Mutating a nanobody against a HicB-like antitoxin domain

This site asks a binder to cover greasy side chains without leaving the charges around them short of partners. It lies on a bacterial HicB-like antitoxin domain, where a helical surface mixes leucines with acidic and basic residues, and an adjoining loop exposes its backbone.

Target sequence: MISSHHEYRGYVFTIEYVTEDPAFVVEFSDFPNIVTSGTTLSEAFQNACEALDLHLESLQKLRKRLPKPKHSLVVHTV

Starting nanobody (VHH) sequence: QVQLVETGGGSVQAGDSLTLSCAASERNPSVNAMGWYRQVPGKEREPVAALIIKAGATNYADSVEGRFTISRDNAKNTMYLRMSSLKPEDTAVYYCAAMRYERGSGSIIYWGQGTQVTVSS

Backbone model:
């Protein structure tokens, strides 16, 4: 199955259906430690947005700099 | 009411490792993050590490990143802080915290009573 590309608050993530789980698995290029998924594409998207919101708040409370977003779909180089 | 109980504190030498545990007495659906804070006498509590429960994401203060690891055992409602390469500067009372984060806000819902960590030499 093909992965789809999405953006939330400037950060790009992909959603890919993984038949072995099964699940729609989310991956943020800027935050590889976020682990989330959904049983539908829509649920995975909603869970991705929630996970990012909480992660960014956690970074703020820990006084960490937010990573610069990789620009969405235009910054794909080999 | 959720009670948080820290264990595992103690005195060690610089370079040693120590693992703290924080057991929660029950589940609270308002809690979506857990973390560790520490306090040196005369200073405010400072954040050390945080974990987002649903997504498993972890974050660390710069002073401990690479040395400390926060983790959680979902089945036991228990959070851990594995501290390695300890330094005298890590000496403090360590508190676990149960938190509610939302976009643009975050609050501590419960504090543990604290456990002393002392790192000598």
């Amino acid at each position: 199955m093909i992965s789809s590309h999405h953006e939330y608050r400037g950060y790009v993530f992909t959603i890919e259906y993984v038949t072995e789980d099964p699940a729609f698995v989310v991956e943020f290029s800027d935050f590889p430690n976020i682990v989330t998924s959904g049983t539908t594409l829509s649920e995975a998207f909603q869970n991705a947005c929630e996970a990012l919101d909480l992660h960014l708040e956690s970074l703020q409370k820990l006084r960490k700099r937010l990573p610069k977003p990789k620009h969405s779909l235009v910054v794909h180089t080999v | 009411q959720v009670q948080l109980v820290e264990t595992g504190g103690g005195s060690v030498q610089a370079g040693d490792s120590l693992t703290l545990s924080c057991a929660a007495s029950e589940r609270n659906p308002s809690v979506n993050a857990m973390g560790w804070y520490r306090q040196v006498p005369g200073k405010e509590r400072e954040p050390v590490a945080a974990l987002i429960i649903k997504a498993g994401a972890t974050n660390y203060a710069d002073s401990v990143e690479g040395r400390f690891t926060i983790s959680r055992d979902n089945a036991k409602n228990t959070m851990y802080l594995r501290m390695s390469s300890l330094k005298p500067e890590d000496t403090a009372v360590y508190y676990c915290a149960a938190m509610r984060y939302e976009r643009g806000s975050g609050s501590i819902i419960y504090w543990g009573q604290g456990t002393q960590v002392t790192v000598s030499s």

All structures and binding effects described here were computed, and none was measured. Residues are numbered sequentially along each chain, not by an antibody scheme. Mutations were always in the binder, and each design was built on and compared with the template, the best design up to that point.

Design 1. Y101P replaced a CDR3 tyrosine that lay against target E57, S58 and K61. The design came out far behind in the prediction, and the starting sequence remained the template. No reliable binding pose emerged. Proline removes the broad aromatic surface and restricts the backbone, and either change could have unsettled the loop.

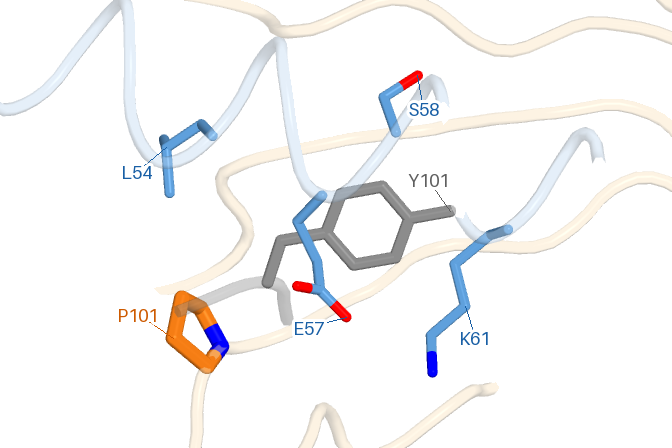
Y101P overlaid on the template's pose near target L54, E57, S58 and K61, with the old side chain gray, the new one orange and target residues blue. Dashes in these pictures mark polar contacts in a single prediction; the description keeps to bonds found in a majority of the models.

Design 2. K54R/S105E/G106P altered CDR2 and CDR3. Binder K54 had hydrogen-bonded to target N47 and formed a salt bridge with E50, while S105 and G106 grazed target E57, and G106 also K61. The combination was predicted to be severely damaging and was dropped. It could not be placed on the target with confidence. An acid near E57 or a stiffened loop might have been responsible, but the mutations could not be judged separately.

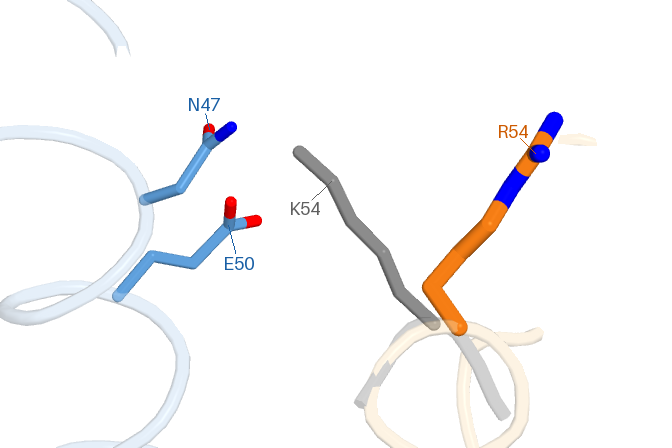
K54R overlaid on the template's pose, with target N47 and E50.

Design 3. G56Q added a side chain to a CDR2 position that only brushed target N33. This design came out ahead in the prediction and became the template. Q56 rested on target V35, and binder A55 gained contact with A51, although A57 left target I34 and T58 lost its backbone hydrogen bond to N33. Covering the nonpolar V35 probably outweighed those losses.

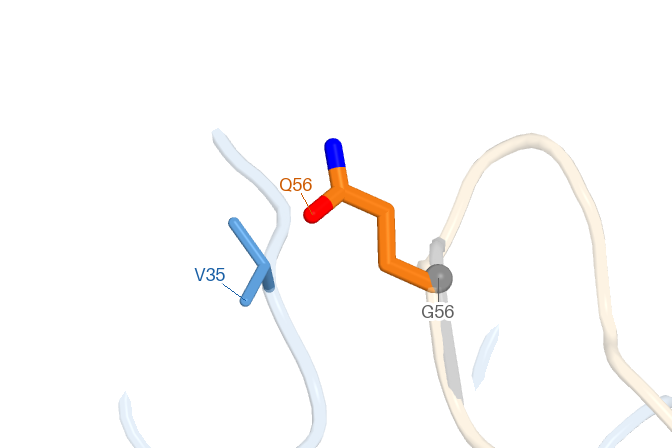
G56Q beside target V35.

Design 4. I52T/T58D/E102D/S105R changed both CDR2 and CDR3. Binder I52 had packed against target L54, and S105 had a backbone hydrogen bond to E57. T58 lightly touched target N33 and H55, as E102 did L54 and E57. The prediction put this design far behind, leaving the template unchanged. T52 still met L54, R105 kept the backbone bond and D58 hydrogen-bonded to N33, but binder G104 lost its bond to E57. A smaller, more polar cover for L54 was one possible cost among several.

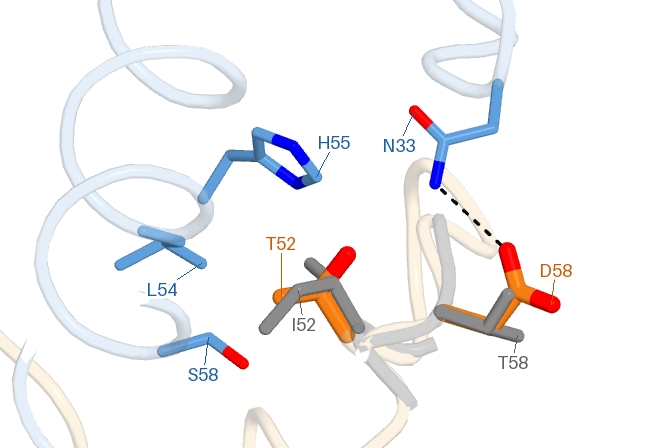
I52T/T58D with target N33, L54, H55 and S58.

Design 5. K54R was tried alone, replacing the lysine that engaged target N47 and E50. It was predicted to be damaging and was not kept. Arginine made the same hydrogen bond and salt bridge, and binder A57 and T58 recovered their contacts with the target loop, so the contacts did not explain the setback.

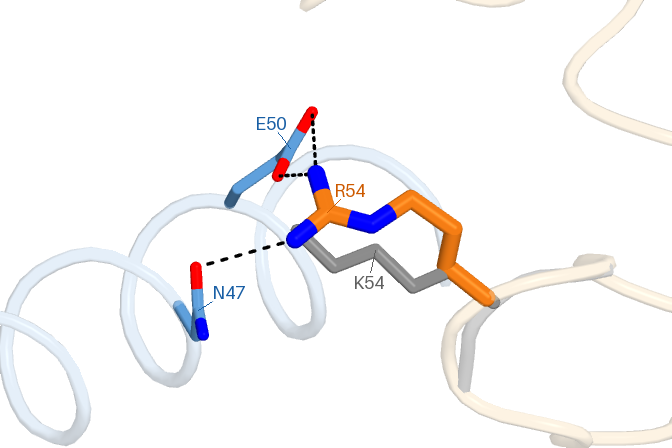
K54R with target N47 and E50.

Design 6. N59V replaced a CDR2 asparagine that hydrogen-bonded to target S58 and leaned on L59. The design fell behind the template in the prediction and was set aside. Valine touched target S58, L59, L62 and K64, but could not make the side-chain hydrogen bond. The extra packing apparently did not make up for leaving the serine hydroxyl without that partner.

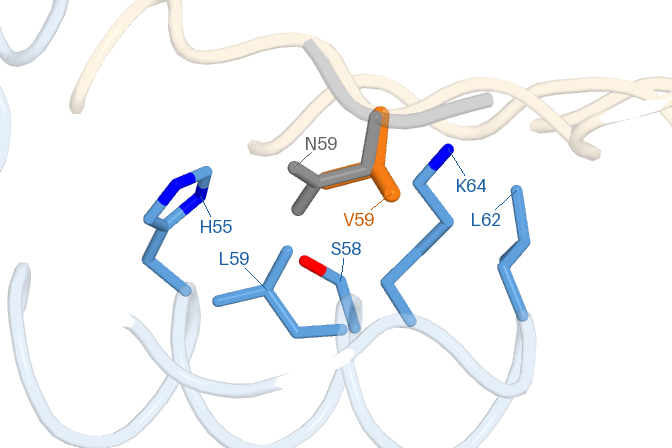
N59V among target H55, S58, L59, L62 and K64.

Design 7. A55W/S105D/G106D introduced a large ring in CDR2 and acids in CDR3. Binder A55 had paired backbone to backbone with target V35 and touched A51. S105 had a backbone bond to target E57, and G106 skimmed E57 and K61. The set was predicted to be damaging, so the template stood. W55 spread over target T36, N47, E50 and A51, but the pairing with V35 disappeared, as did the bond from binder K54 to N47. D105 lost steady contact, and D106 sat near the like-charged E57. Both crowding and repulsion were plausible causes.

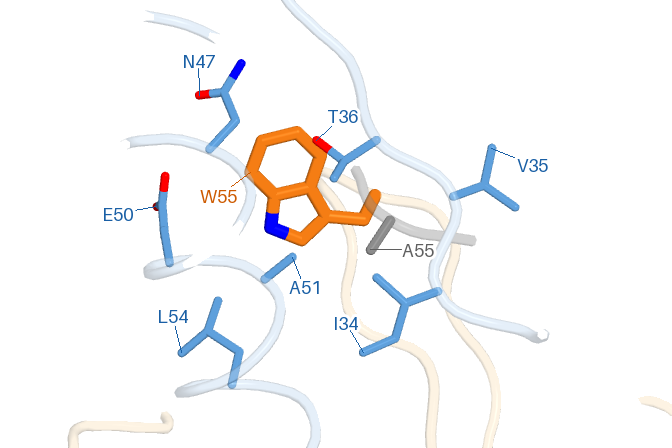
A55W with target I34, V35, T36, N47, E50, A51 and L54.

Design 8. M99E put an acid at a CDR3 position that had no lasting target contact. The mutation was predicted to be advantageous and joined G56Q in the template. E99 lay near target E57, which on its own should be unfavorable. Elsewhere, however, binder Y37 gained a hydrogen bond to target K61, N32 reached E50 and A33 reached L54, while K54 lost its salt bridge and Y101 moved off E57. The benefit may have come from this resettling, or from attraction to K61.

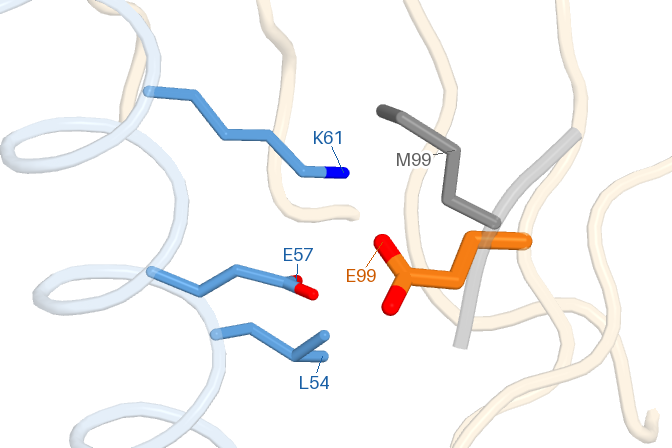
M99E near target L54, E57 and K61, with the previous binder overlaid on the new pose.

Design 9. A33F enlarged a CDR1 alanine that touched target L54. In the prediction it came out behind, and alanine stayed. The ring lay against target S58 and K61 instead of L54. Binder K54 regained its salt bridge, but Y101 traded its hydrogen bond to target D53 for one to E57, and R103 lost its bond to Y8. These mixed shifts pointed to no clear cause.

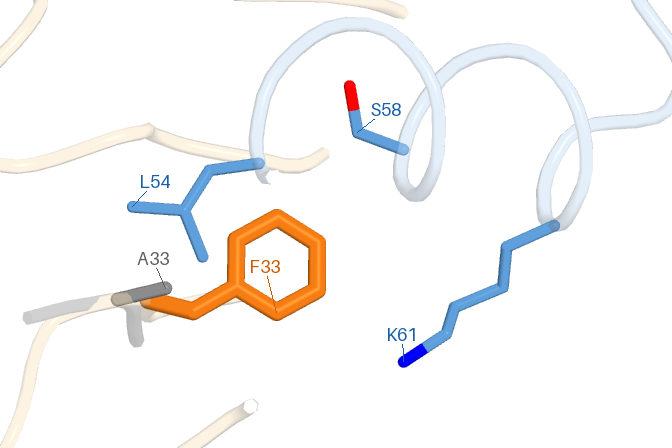
A33F with target L54, S58 and K61.

Design 10. A55Q/Y101S/R103H changed residues that all engaged the target. Binder A55 had paired with the V35 backbone and touched A51, and Y101 had hydrogen-bonded to D53 while covering D53 and L54. R103 had contacted target Y8 and C49 and formed a salt bridge with D53. The predicted damage was large, and the design was discarded. No trustworthy pose was found. Weakening the partners of D53 while enlarging position 55 may have disturbed too much at once.

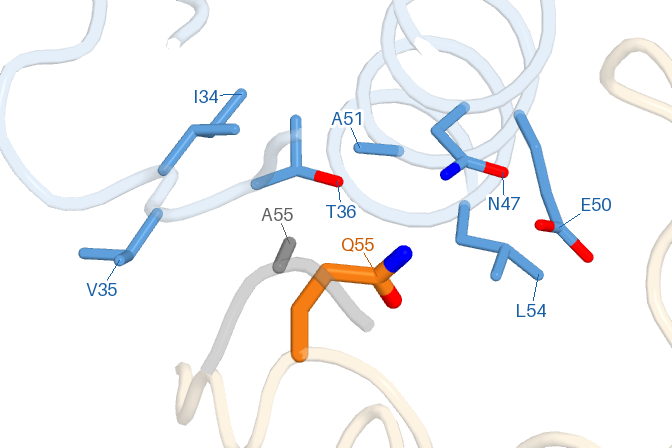
A55Q with target I34, V35, T36, N47, E50, A51 and L54.

Design 11. N59V/S107R/I109T combined a CDR2 mutation with changes in CDR3. Binder N59 now hydrogen-bonded to target H55 and S58 and touched L59, while S107 and I109 made only glancing contact with E57 and K61, respectively. The design came out behind in the prediction and was not adopted. R107 formed a salt bridge with E57 and T109 had no steady contact. V59 again exchanged hydrogen bonding for packing, a likely cost given design 6.

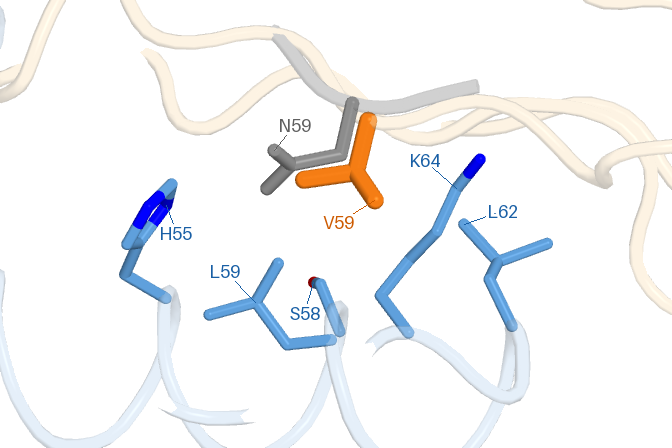
N59V with target H55, S58, L59, L62 and K64.

Design 12. A33Y/K54R/A57T altered CDR1 and CDR2. Binder A33 had touched target L54, K54 had a backbone hydrogen bond to T36, and A57 sat at the fringe of N33 and H55. Together the mutations were predicted to be advantageous, and all entered the template. Y33 stayed on L54. R54 kept the backbone bond, packed along target N47, E50 and A51, and restored the bond to N47 and the salt bridge with E50. T57 fitted against target N33, I34 and H55, hydrogen-bonding to H55 as binder N59 let go of it. The fuller CDR2 interface probably helped, but no mutation could be credited individually, and K54R alone had fallen behind on an earlier template.

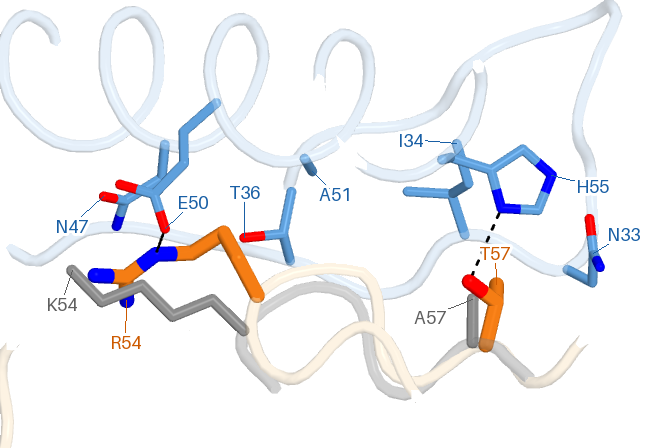
K54R/A57T with target N33, I34, T36, N47, E50, A51 and H55.

Design 13. R54Y replaced the arginine that engaged target T36, N47, E50 and A51. It came out far behind in the prediction, so arginine was retained. Tyrosine only skimmed target V35 and T36, and the neighbors suffered too: binder A55 left A51, and T57 lost its bond to H55. The rigid ring probably did not fit between the target's loop and helix.

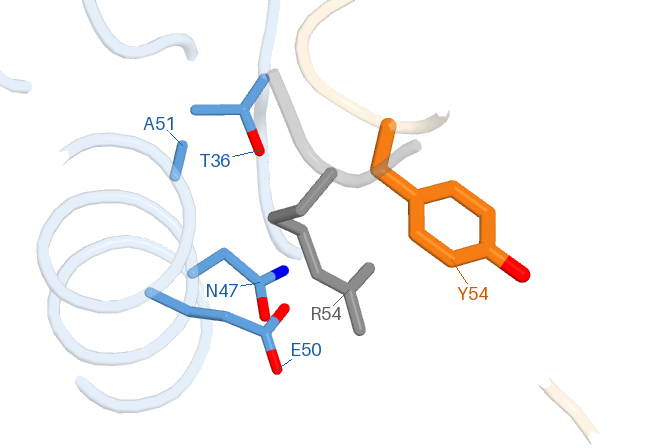
R54Y with target T36, N47, E50 and A51.

Design 14. Y33D/A55V/Y101M changed every CDR. Binder Y33 and Y101 had both covered target L54, with Y101 also bonded to D53, and A55 had nestled against I34 and A51 while pairing with V35. This combination was predicted to be highly damaging and went no further. Its pose was too uncertain to interpret. Stripping the rings from L54, adding an acid near an acidic helix and branching position 55 could each have contributed.

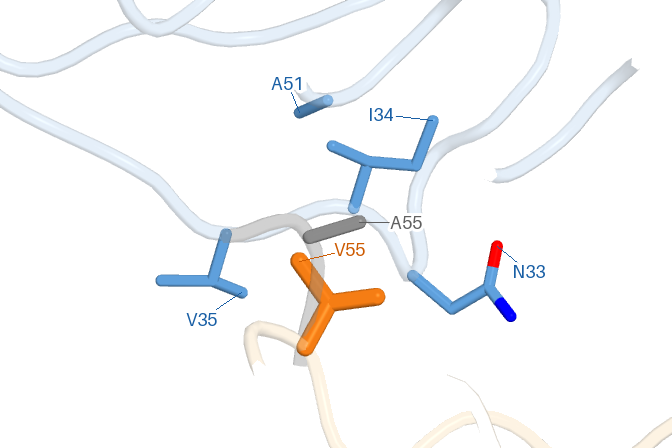
A55V with target N33, I34, V35 and A51.

Design 15. Y33Q exchanged the CDR1 ring on target L54 for a flexible amide. The mutation was predicted to be tolerated, with no clear gain, and the template kept tyrosine. Q33 hydrogen-bonded to target E57 and K61, while binder N32 lost its hold on E50. The new polar contacts seemed roughly to offset what was given up.

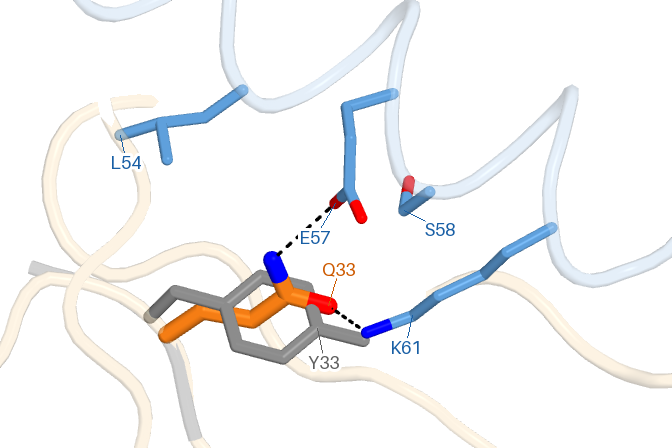
Y33Q with target L54, E57, S58 and K61.

Design 16. N32L/R54Y/Y101R replaced binder residues that met the helix's acids. N32 had hydrogen-bonded to target E50 and touched L54, R54 had engaged T36, N47, E50 and A51, and Y101 had held D53 and L54. The prediction left this design far behind the template, which was kept. No dependable pose resulted. R54Y had already been very costly alone, so little could be inferred about its companions.

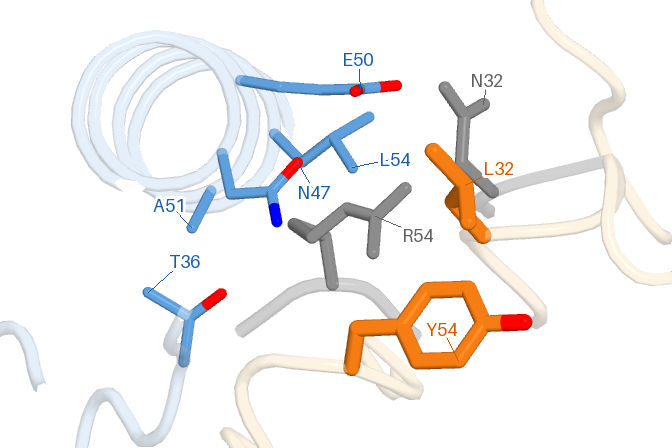
R54Y/N32L with target T36, N47, E50, A51 and L54.

Design 17. R54V put a small nonpolar residue in place of the arginine that bonded to target T36, N47 and E50. It came out about level in the prediction, and arginine stayed in the template. Valine kept the backbone bond to T36 and the packing against N47, E50 and A51, without the side-chain hydrogen bond or salt bridge. Set beside R54Y, this suggested that fit mattered more here than charge.

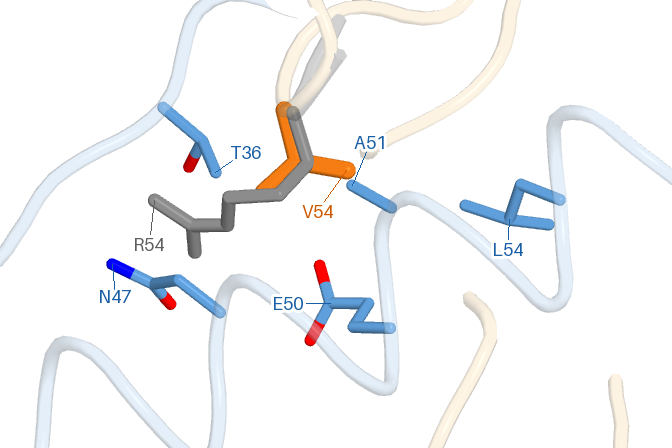
R54V with target T36, N47, E50, A51 and L54.

Design 18. N28D/V31I/N32R/E102P changed CDR1 and CDR3. Only binder N32 had been in steady contact, hydrogen-bonding to target E50 and packing against E50 and L54. The design came out ahead in the prediction and became the template. R32 formed a salt bridge with E50, while the other mutated residues stayed clear of the target. Binder Y33 extended onto E57 and S58, and Y101 onto E50. The salt bridge was a plausible source of the gain, but removing the acid at 102 or reshaping the loops could also have helped.

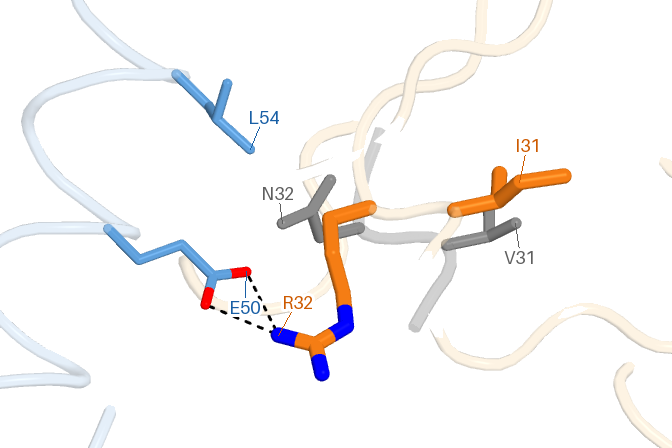
N32R/V31I with target E50 and L54.

Design 18 was the best overall. It carried N28D/V31I/N32R/A33Y/K54R/G56Q/A57T/M99E/E102P, had a confidently modelled interface and came out far ahead of the starting nanobody in the prediction.

Final sequence: QVQLVETGGGSVQAGDSLTLSCAASERDPSIRYMGWYRQVPGKEREPVAALIIRAQTTNYADSVEGRFTISRDNAKNTMYLRMSSLKPEDTAVYYCAAERYPRGSGSIIYWGQGTQVTVSS

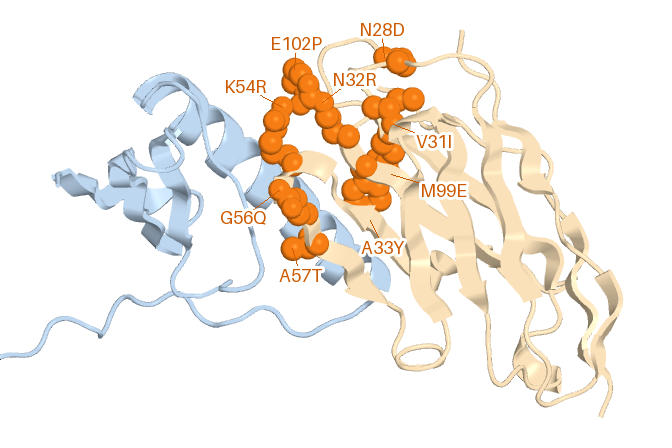
The final complex, with the target pale blue, the binder pale orange and side chains that differ from the start shown as orange spheres.

For this target, the predictions favored a binder that covered the helix's nonpolar center and offered polar partners around it. Binder Y33, I52 and Y101 shared target L54, although glutamine also served at 33. R32 and R54 paired with target E50, Y101 bonded to D53, and R103 paired with E57. At the basic end, binder Y37 and E99 met target K61, P47 touched K61 and L62, and Y60, D62 and E65 held K64.

Along the target's loop, the predictions favored a close-fitting CDR2. That meant arginine or valine at 54 with the backbone bond to target T36 intact, a small alanine at 55 pairing with V35, and glutamine at 56 covering V35. Threonine at 57 and asparagine at 59 supplied hydrogen bonds to target H55 and S58.

They disfavored tyrosine at 54, valine at 59, phenylalanine at 33 and proline at 101. Every design that enlarged A55, otherwise replaced Y101 or put an acid at 105 also fell behind, although those mutations were only tried in combinations.